# A nanobody interface with UPF0235 protein DRN85_06960

The starting design is a 121-residue nanobody that sets all three CDR loops against UPF0235 protein DRN85_06960. Every structure and binding outcome here comes from computation, and none has been measured.

Target sequence: MKVIRVRVASNARRDEVLNDGDEFRVYVRAPAVGGKANGAVVKLLAEFFDVRRSGVRIIRGVHSRDKVIEVDA

Starting design: QVQLVESGGGMVQPGGSLRLSCAASGFTFELNFMSWVRRAPGKGPEWVSTINGFSGLLSYAESVEGRFTISRDNAKNTLYLQMNSLKPEDTALYYCAKNVYSGGRWEPDYWGQGTQVTVSS

A model of the two together, with the target as the first chain:
């Protein structure tokens, strides 16, 4: 089980996960409305970490660009 | 800033062994998908092996499977390649690569300067 800090950009040109600093930068095409961006973030991080979607959980910052996310295999 | 520094290359006889190391910094090493890539003289890059950051799943090019072992030490931010039963065709400059996930694909985004492996009789 790992906890990471994530900065999210919604409405991006493509889905992307960058790991080149002390937090992850996550770009999702989905808009920041109706929970769509959060769903896309979970899906994309599950792909990035090669874990099930149930293994990726937003534990802080549900309504913020700055999120704390738990990853479990 | 991301830095990757390969070491451990050298000259060996066919059938010999070498262990390559890659010291990493500037990113969350333990959670990144890491690869070894090699470039033989006059040839383009050839993927050698990959270790998944979270799951630890390993994969190898057919040409090295059973002879090479990729591993990592997350406490030391170091990636390794144990190369056994070396052949002249393994002669190449070996690079450690960090990957990014973009558009549904893994792509290298940073490479080190490489470490030379020469296998000759």
């Amino acid at each position: 089980m790992k906890v990471i800090r994530v900065r999210v950009a919604s409405n991006a040109r493509r889905d992307e996960v960058l790991n080149d600093g002390d937090e992850f930068r996550v770009y999702v095409r989905a808009p920041a409305v109706g929970g769509k961006a959060n769903g896309a973030v979970v899906k994309l991080l599950a792909e990035f970490f090669d874990v099930r979607r149930s293994g990726v959980r937003i534990i802080r910052g549900v309504h913020s660009r700055d999120k704390v996310i738990e990853v479990d295999a | 800033q991301v830095q990757l520094v390969e070491s451990g290359g050298g000259m060996v006889q066919p059938g010999g062994s070498l262990r390559l190391s890659c010291a990493a910094s500037g990113f969350t090493f333990e959670l990144n998908f890491m690869s070894w890539v090699r470039r033989a003289p006059g040839k383009g890059p050839e993927w050698v092996s990959t270790i998944n950051g979270f799951s630890g799943l390993l994969s190898y090019a057919e040409s090295v499977e059973g002879r090479f072992t990729i591993s990592r030490d997350n406490a030391k931010n170091t990636l390794y390649l144990q190369m056994n039963s070396l052949k002249p065709e393994d002669t190449a400059l070996y690079y450690c690569a960090k990957n990014v996930y973009s558009g549904g694909r893994w792509e290298p985004d940073y490479w080190g300067q490489g470490t030379q492996v020469t296998v000759s009789s």

Numbering runs sequentially along each chain, without an antibody scheme. The binder's CDR3 makes backbone hydrogen bonds to a target strand at Asp15 and Val17, while its Tyr101 and Trp106 lean on the helix carrying target Phe48. CDR1 covers target Asn19, Phe24 and Phe49, and CDR2 reaches the target's C-terminus. Each variant is built on the best design so far, the template, and compared with it.

## The hydrophobic patch and the Asn19 loop

The first swap is Phe54Lys in CDR2, where the phenylalanine rests against target Lys2, Phe49, Val51, Val71, Asp72 and Ala73. At first pass it seems neutral for predicted binding, so the template stays. The lysine keeps Ala73 and hydrogen-bonds to the Asp72 backbone, while binder Gly26 gains a backbone bond to target Gly21. These gains may offset the lost packing.

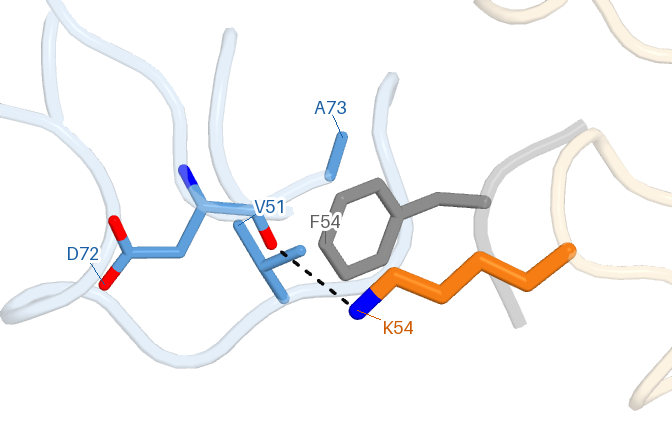
Phe54Lys near target Val51, Asp72 and Ala73, with the old binder laid onto the new pose, the old side chain gray, the new one orange and target residues blue. Each close-up shows one of several predicted models, with close polar atoms joined by dashes; only those that persist from model to model count as bonds in the text.

Leu31Asn replaces a CDR1 leucine lying on target Phe24 and Phe49. With it in place, the binder is predicted to fall far below the template. No reliable pose emerges, so there are no new contacts to read, but a polar amide is probably a poor partner for these aromatic rings.

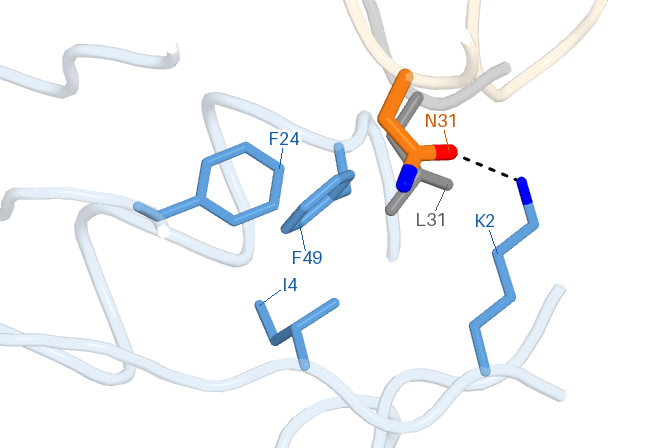
Leu31Asn beside target Lys2, Ile4, Phe24 and Phe49.

Thr28Ser removes a methyl group from a CDR1 residue that touches target Phe24 and bonds through its backbone to target Asn19. The prediction reads as affinity-neutral, and threonine stays. Serine makes the same contacts, which suggests that the methyl contributes little.

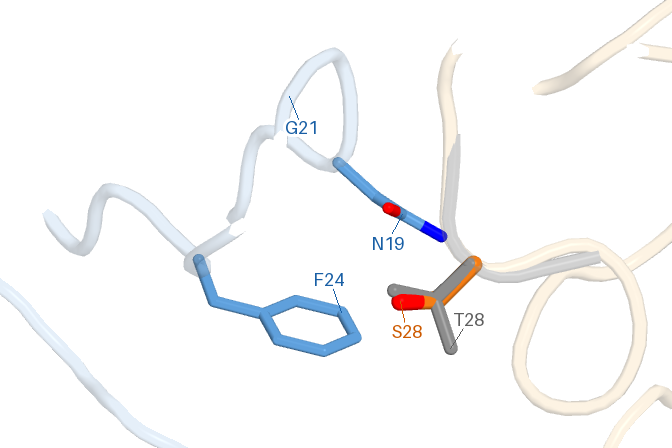
Thr28Ser with target Asn19, Gly21 and Phe24.

Phe54Met puts a flexible hydrophobic chain in place of the ring between target Phe49 and the C-terminus. Predicted affinity is roughly conserved, and the swap is not carried forward. Methionine touches only target Phe49 and Ala73, so this template apparently does without the ring's wider reach.

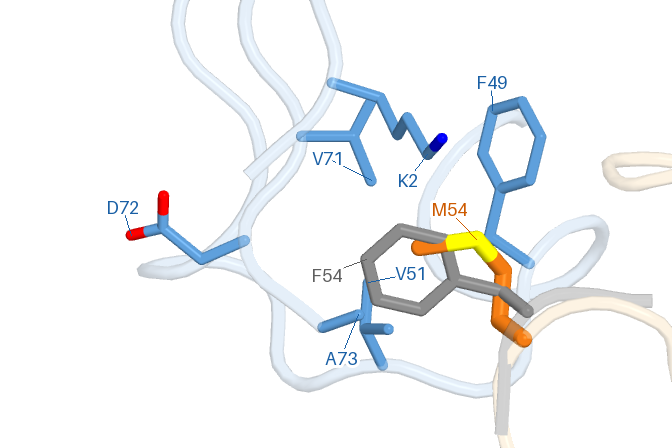
Phe54Met among target Lys2, Phe49, Val51 and Val71 to Ala73.

Lys98Ser shortens a residue at the base of CDR3 that hydrogen-bonds to the backbone of target Asn19. My reading of the prediction is that it weakens binding. Serine finds no lasting contact, probably because it cannot span the gap, and new CDR1 contacts do not appear to compensate.

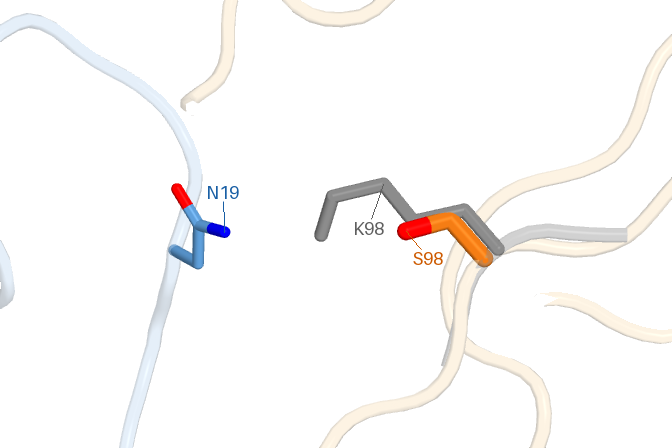
Lys98Ser opposite target Asn19.

Leu31Met changes the side chain on target Phe24 and Phe49 to an unbranched one. It seems to make little difference to modelled binding, and leucine stays. Methionine holds both rings and also reaches target Lys2, suggesting that hydrophobic character matters more here than exact shape.

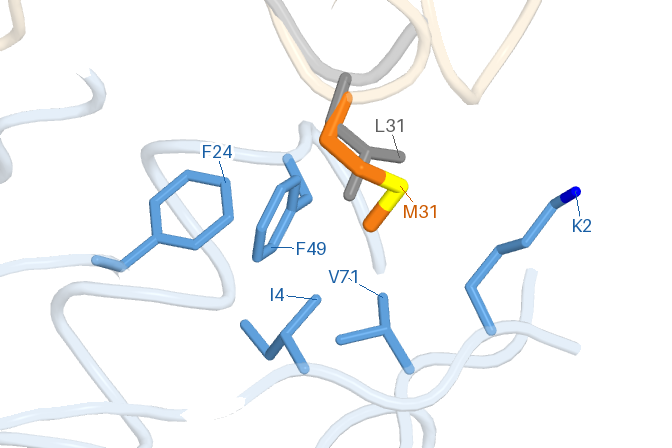
Leu31Met with target Lys2, Ile4, Phe24, Phe49 and Val71.

Leu31His offers the same phenylalanines an imidazole. This binder underperforms the template in the prediction. Histidine keeps target Phe24 but loses Phe49, and neighbouring contacts shift, including loss of the salt bridge from binder Glu30 to target Lys2. As with asparagine, polarity is the likely trouble, though the ring may preserve some packing.

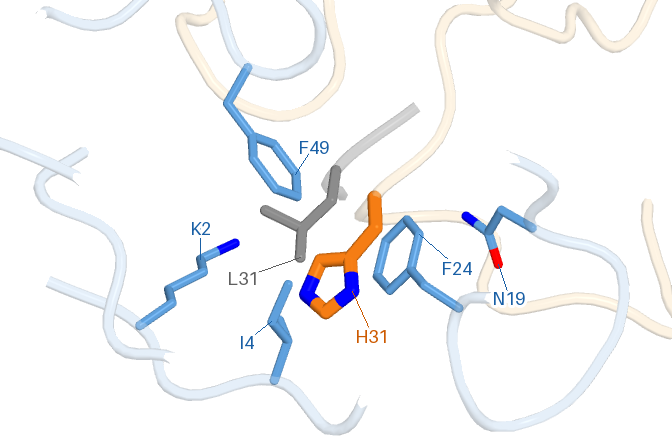
Leu31His with target Lys2, Ile4, Asn19, Phe24 and Phe49.

## The CDR3 tip, the helix and the C-terminal edge

Gly103Asp adds a side chain where CDR3 has only a backbone hydrogen bond to target Asp15. The computed verdict is strongly affinity-enhancing, and this variant becomes the template. Aspartate keeps that bond, adds another to the Asp15 backbone, lies against target Arg14 and forms a salt bridge with target Arg29. The arginines probably more than repay the cost of approaching the negative Asp15, as well as the loss of binder Ser102's bond to Arg14 and binder Thr28's contact with target Phe24.

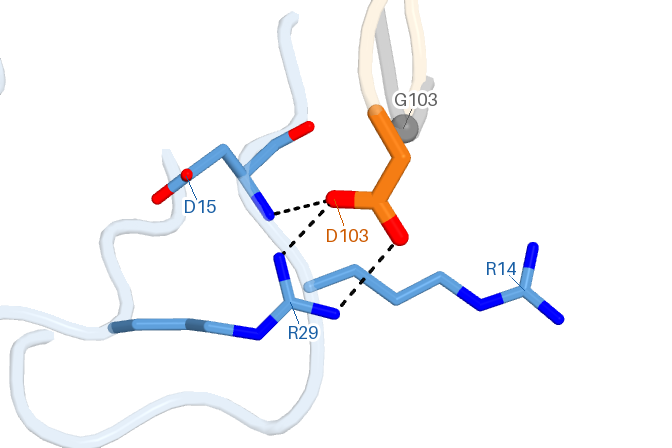
Gly103Asp among target Arg14, Asp15 and Arg29.

Tyr101Arg replaces a CDR3 residue that pairs its backbone with target Val17, lies across helix residues Leu44, Glu47 and Phe48, and hydrogen-bonds to Glu47. Predicted affinity is severely compromised, and the binder has no dependable placement. Arginine could in principle pair with Glu47, but charge seems a poor substitute for a ring fitted against the helix.

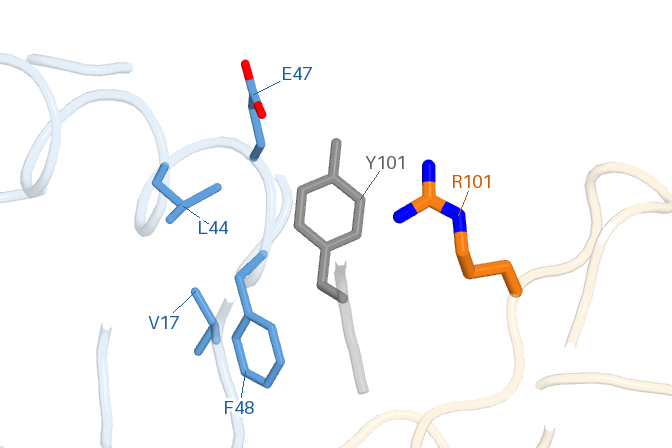
Tyr101Arg laid onto the earlier design's pose, with target Val17, Leu44, Glu47 and Phe48.

Phe54Tyr adds a hydroxyl to the CDR2 ring lodged by target Phe49 and the C-terminus. From the modelling, I expect weaker binding. Tyrosine bonds to the target's Asp72 backbone and keeps Val51 and Ala73, but leaves Lys2, Phe49 and Val71. Binder Asn32 also loses a hydrogen bond to target Asn19. Accommodating the hydroxyl may draw the ring out of its hydrophobic seat.

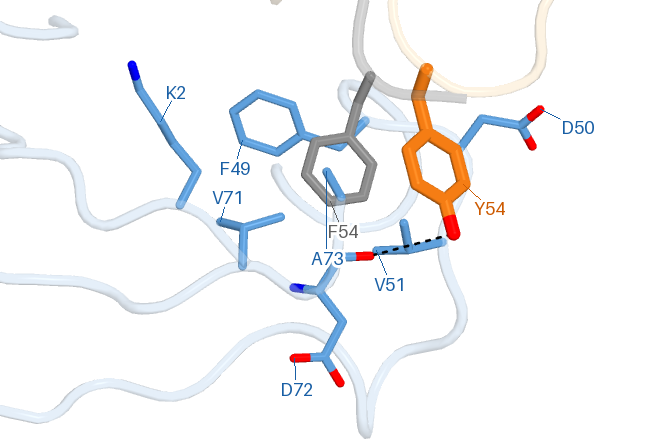
Phe54Tyr with target Lys2, Phe49 to Val51 and Val71 to Ala73.

Tyr101Asn trades the ring on target Leu44, Glu47 and Phe48 for a small amide. It appears to hurt predicted binding badly, again leaving no trustworthy pose. Asparagine can make hydrogen bonds, so what it lacks is probably tyrosine's reach and aromatic surface.

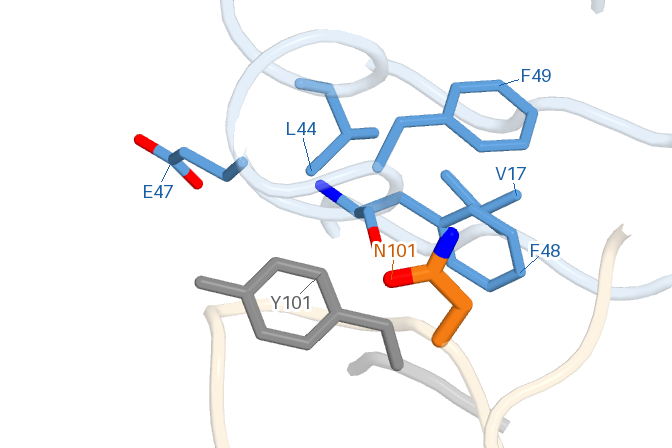
Tyr101Asn laid onto the earlier design's pose, with target Val17, Leu44 and Glu47 to Phe49.

Phe54Lys now removes the ring from target Phe49, Val51 and their neighbours in the template carrying Asp103. With it in place, the binder is predicted to do worse than that template. Lysine touches only target Ala73. The Asp72 backbone bond it made earlier is absent, which may leave the lost packing uncompensated here.

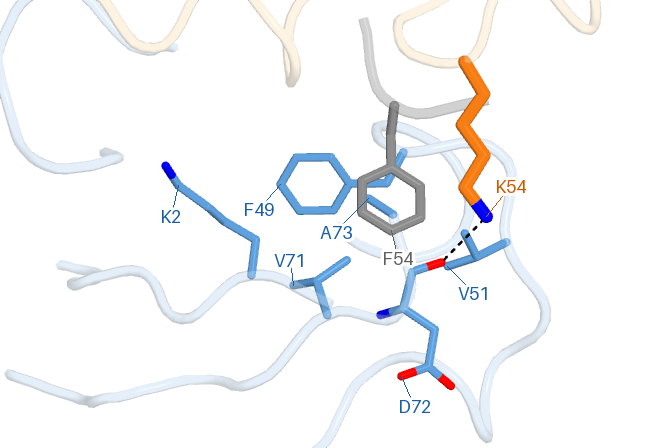
Phe54Lys with target Lys2, Phe49, Val51 and Val71 to Ala73.

## Along the Glu16 strand and around CDR2

Val100Arg lengthens a CDR3 residue whose only partner is target Leu18. It registers as affinity-enhancing in the prediction and joins Asp103 in the template. Arginine keeps Leu18 and extends along target Glu16 to form a salt bridge, while binder Tyr110 gains packing and a hydrogen bond with target Asp20. A hydrocarbon stem with a positive tip seems well matched to adjacent hydrophobic and acidic side chains.

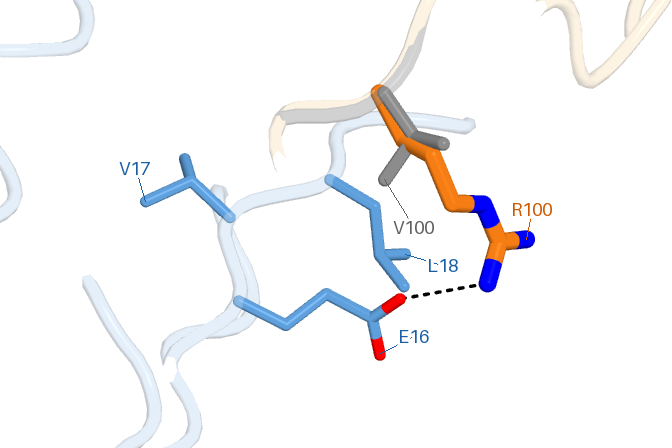
Val100Arg over target Glu16, Val17 and Leu18.

Tyr101Arg, made on this new template, again takes away the ring on target Leu44, Glu47 and Phe48. Computed affinity drops sharply, and no convincing pose is found. The salt bridges on either side apparently cannot make up for the tyrosine.

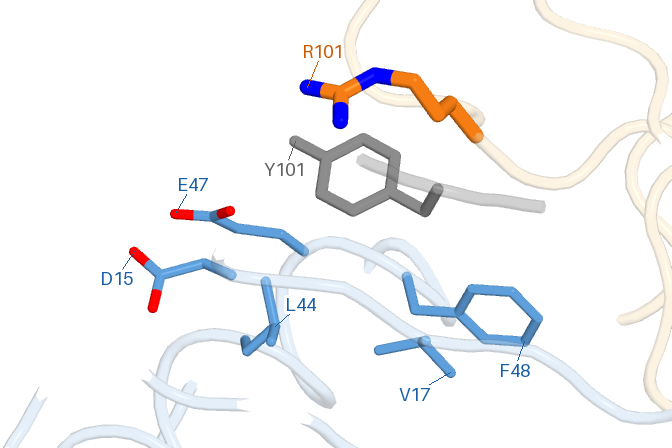
Tyr101Arg laid onto the earlier design's pose, with target Asp15, Val17, Leu44, Glu47 and Phe48.

Phe54Lys comes next with both Arg100 and Asp103 present, replacing the ring between target Phe49 and the C-terminus. I read the prediction as leaving binding about unchanged, and phenylalanine stays. Lysine again touches only target Ala73, while binder Thr28 regains target Phe24 and binder Arg100 loses its packing against target Glu16. The contacts do not clearly explain why the same swap is costly in the previous template and tolerated in this one.

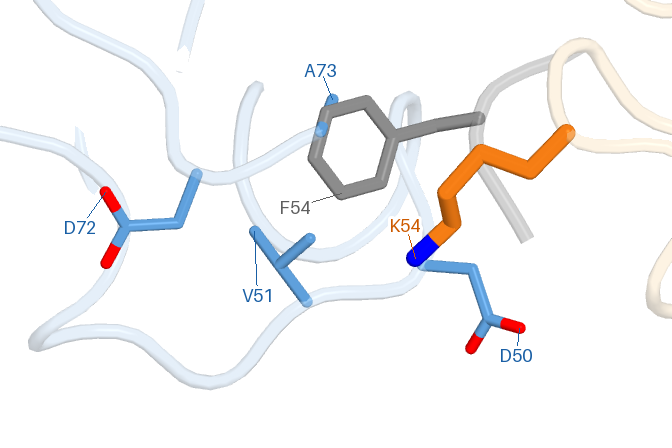
Phe54Lys near target Asp50, Val51, Asp72 and Ala73, with the old binder laid onto the new pose.

Arg100Tyr puts a neutral ring where arginine lies on target Leu18 and pairs with Glu16. It seems to hurt modelled binding, so arginine stays. Like valine, tyrosine touches only Leu18, which points to the Glu16 interaction, more than bulk, as arginine's advantage.

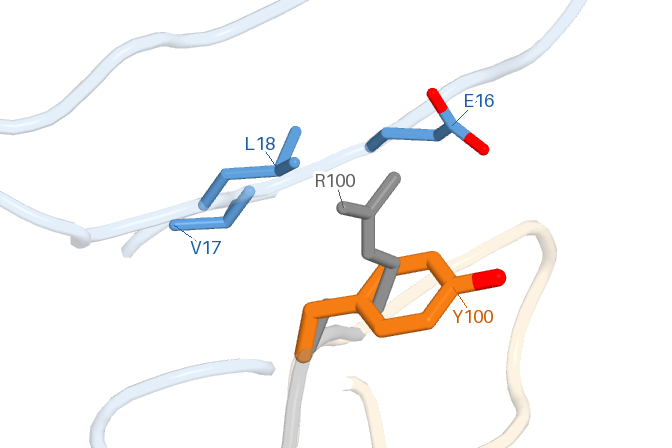
Arg100Tyr over target Glu16, Val17 and Leu18.

Ser55Thr adds a methyl to a CDR2 residue that only grazes target Phe49 and Asp50. With it in place, the binder is predicted to outperform the template, and the swap is kept. Threonine's contact is just as marginal, so the interface offers no direct explanation. Its branched side chain might steady the loop, but that is conjecture.

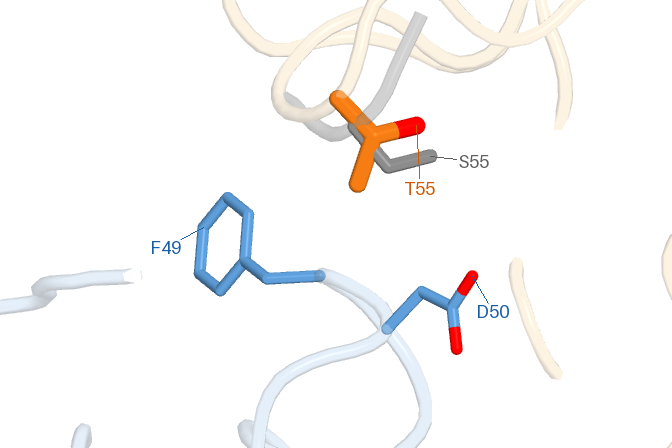
Ser55Thr beside target Phe49 and Asp50.

## The whole interface

The best design overall carries Ser55Thr, Val100Arg and Gly103Asp. Its interface is modelled with confidence, and its predicted binding is far better than that of the start.

Final design: QVQLVESGGGMVQPGGSLRLSCAASGFTFELNFMSWVRRAPGKGPEWVSTINGFTGLLSYAESVEGRFTISRDNAKNTLYLQMNSLKPEDTALYYCAKNRYSDGRWEPDYWGQGTQVTVSS

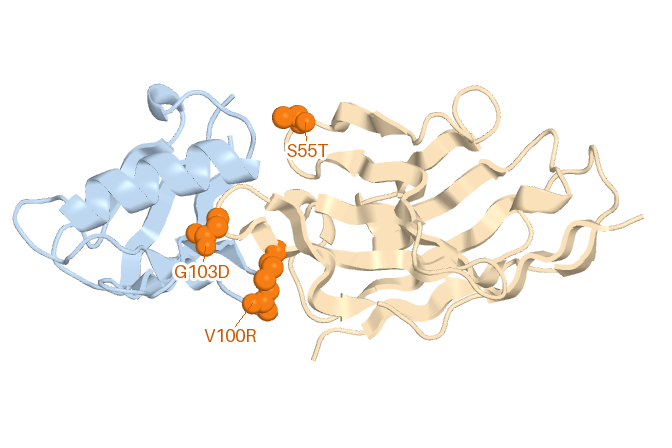
The final complex, with the target pale blue, the binder pale orange and the side chains changed by Ser55Thr, Val100Arg and Gly103Asp as orange spheres.

The predictions favour a binder whose CDR3 pairs with the backbone of the target's Asp15 to Val17 strand and complements the charges around it. That means aspartate at binder position 103, which in the final model bridges to both target Arg14 and Arg29, and arginine at 100 for target Glu16 and Leu18. They also favour tyrosine at 101 against the helix, leucine or methionine at 31 on target Phe24 and Phe49, and lysine at 98 to reach the target's Asn19 backbone.

In CDR2, threonine is preferred to serine at 55, and phenylalanine is the safest choice at 54, where replacements at best match it. The swaps most worth avoiding are arginine or asparagine at 101 and asparagine at 31. Histidine at 31, serine at 98 and giving up the positive charge at 100 carry smaller but clear predicted costs.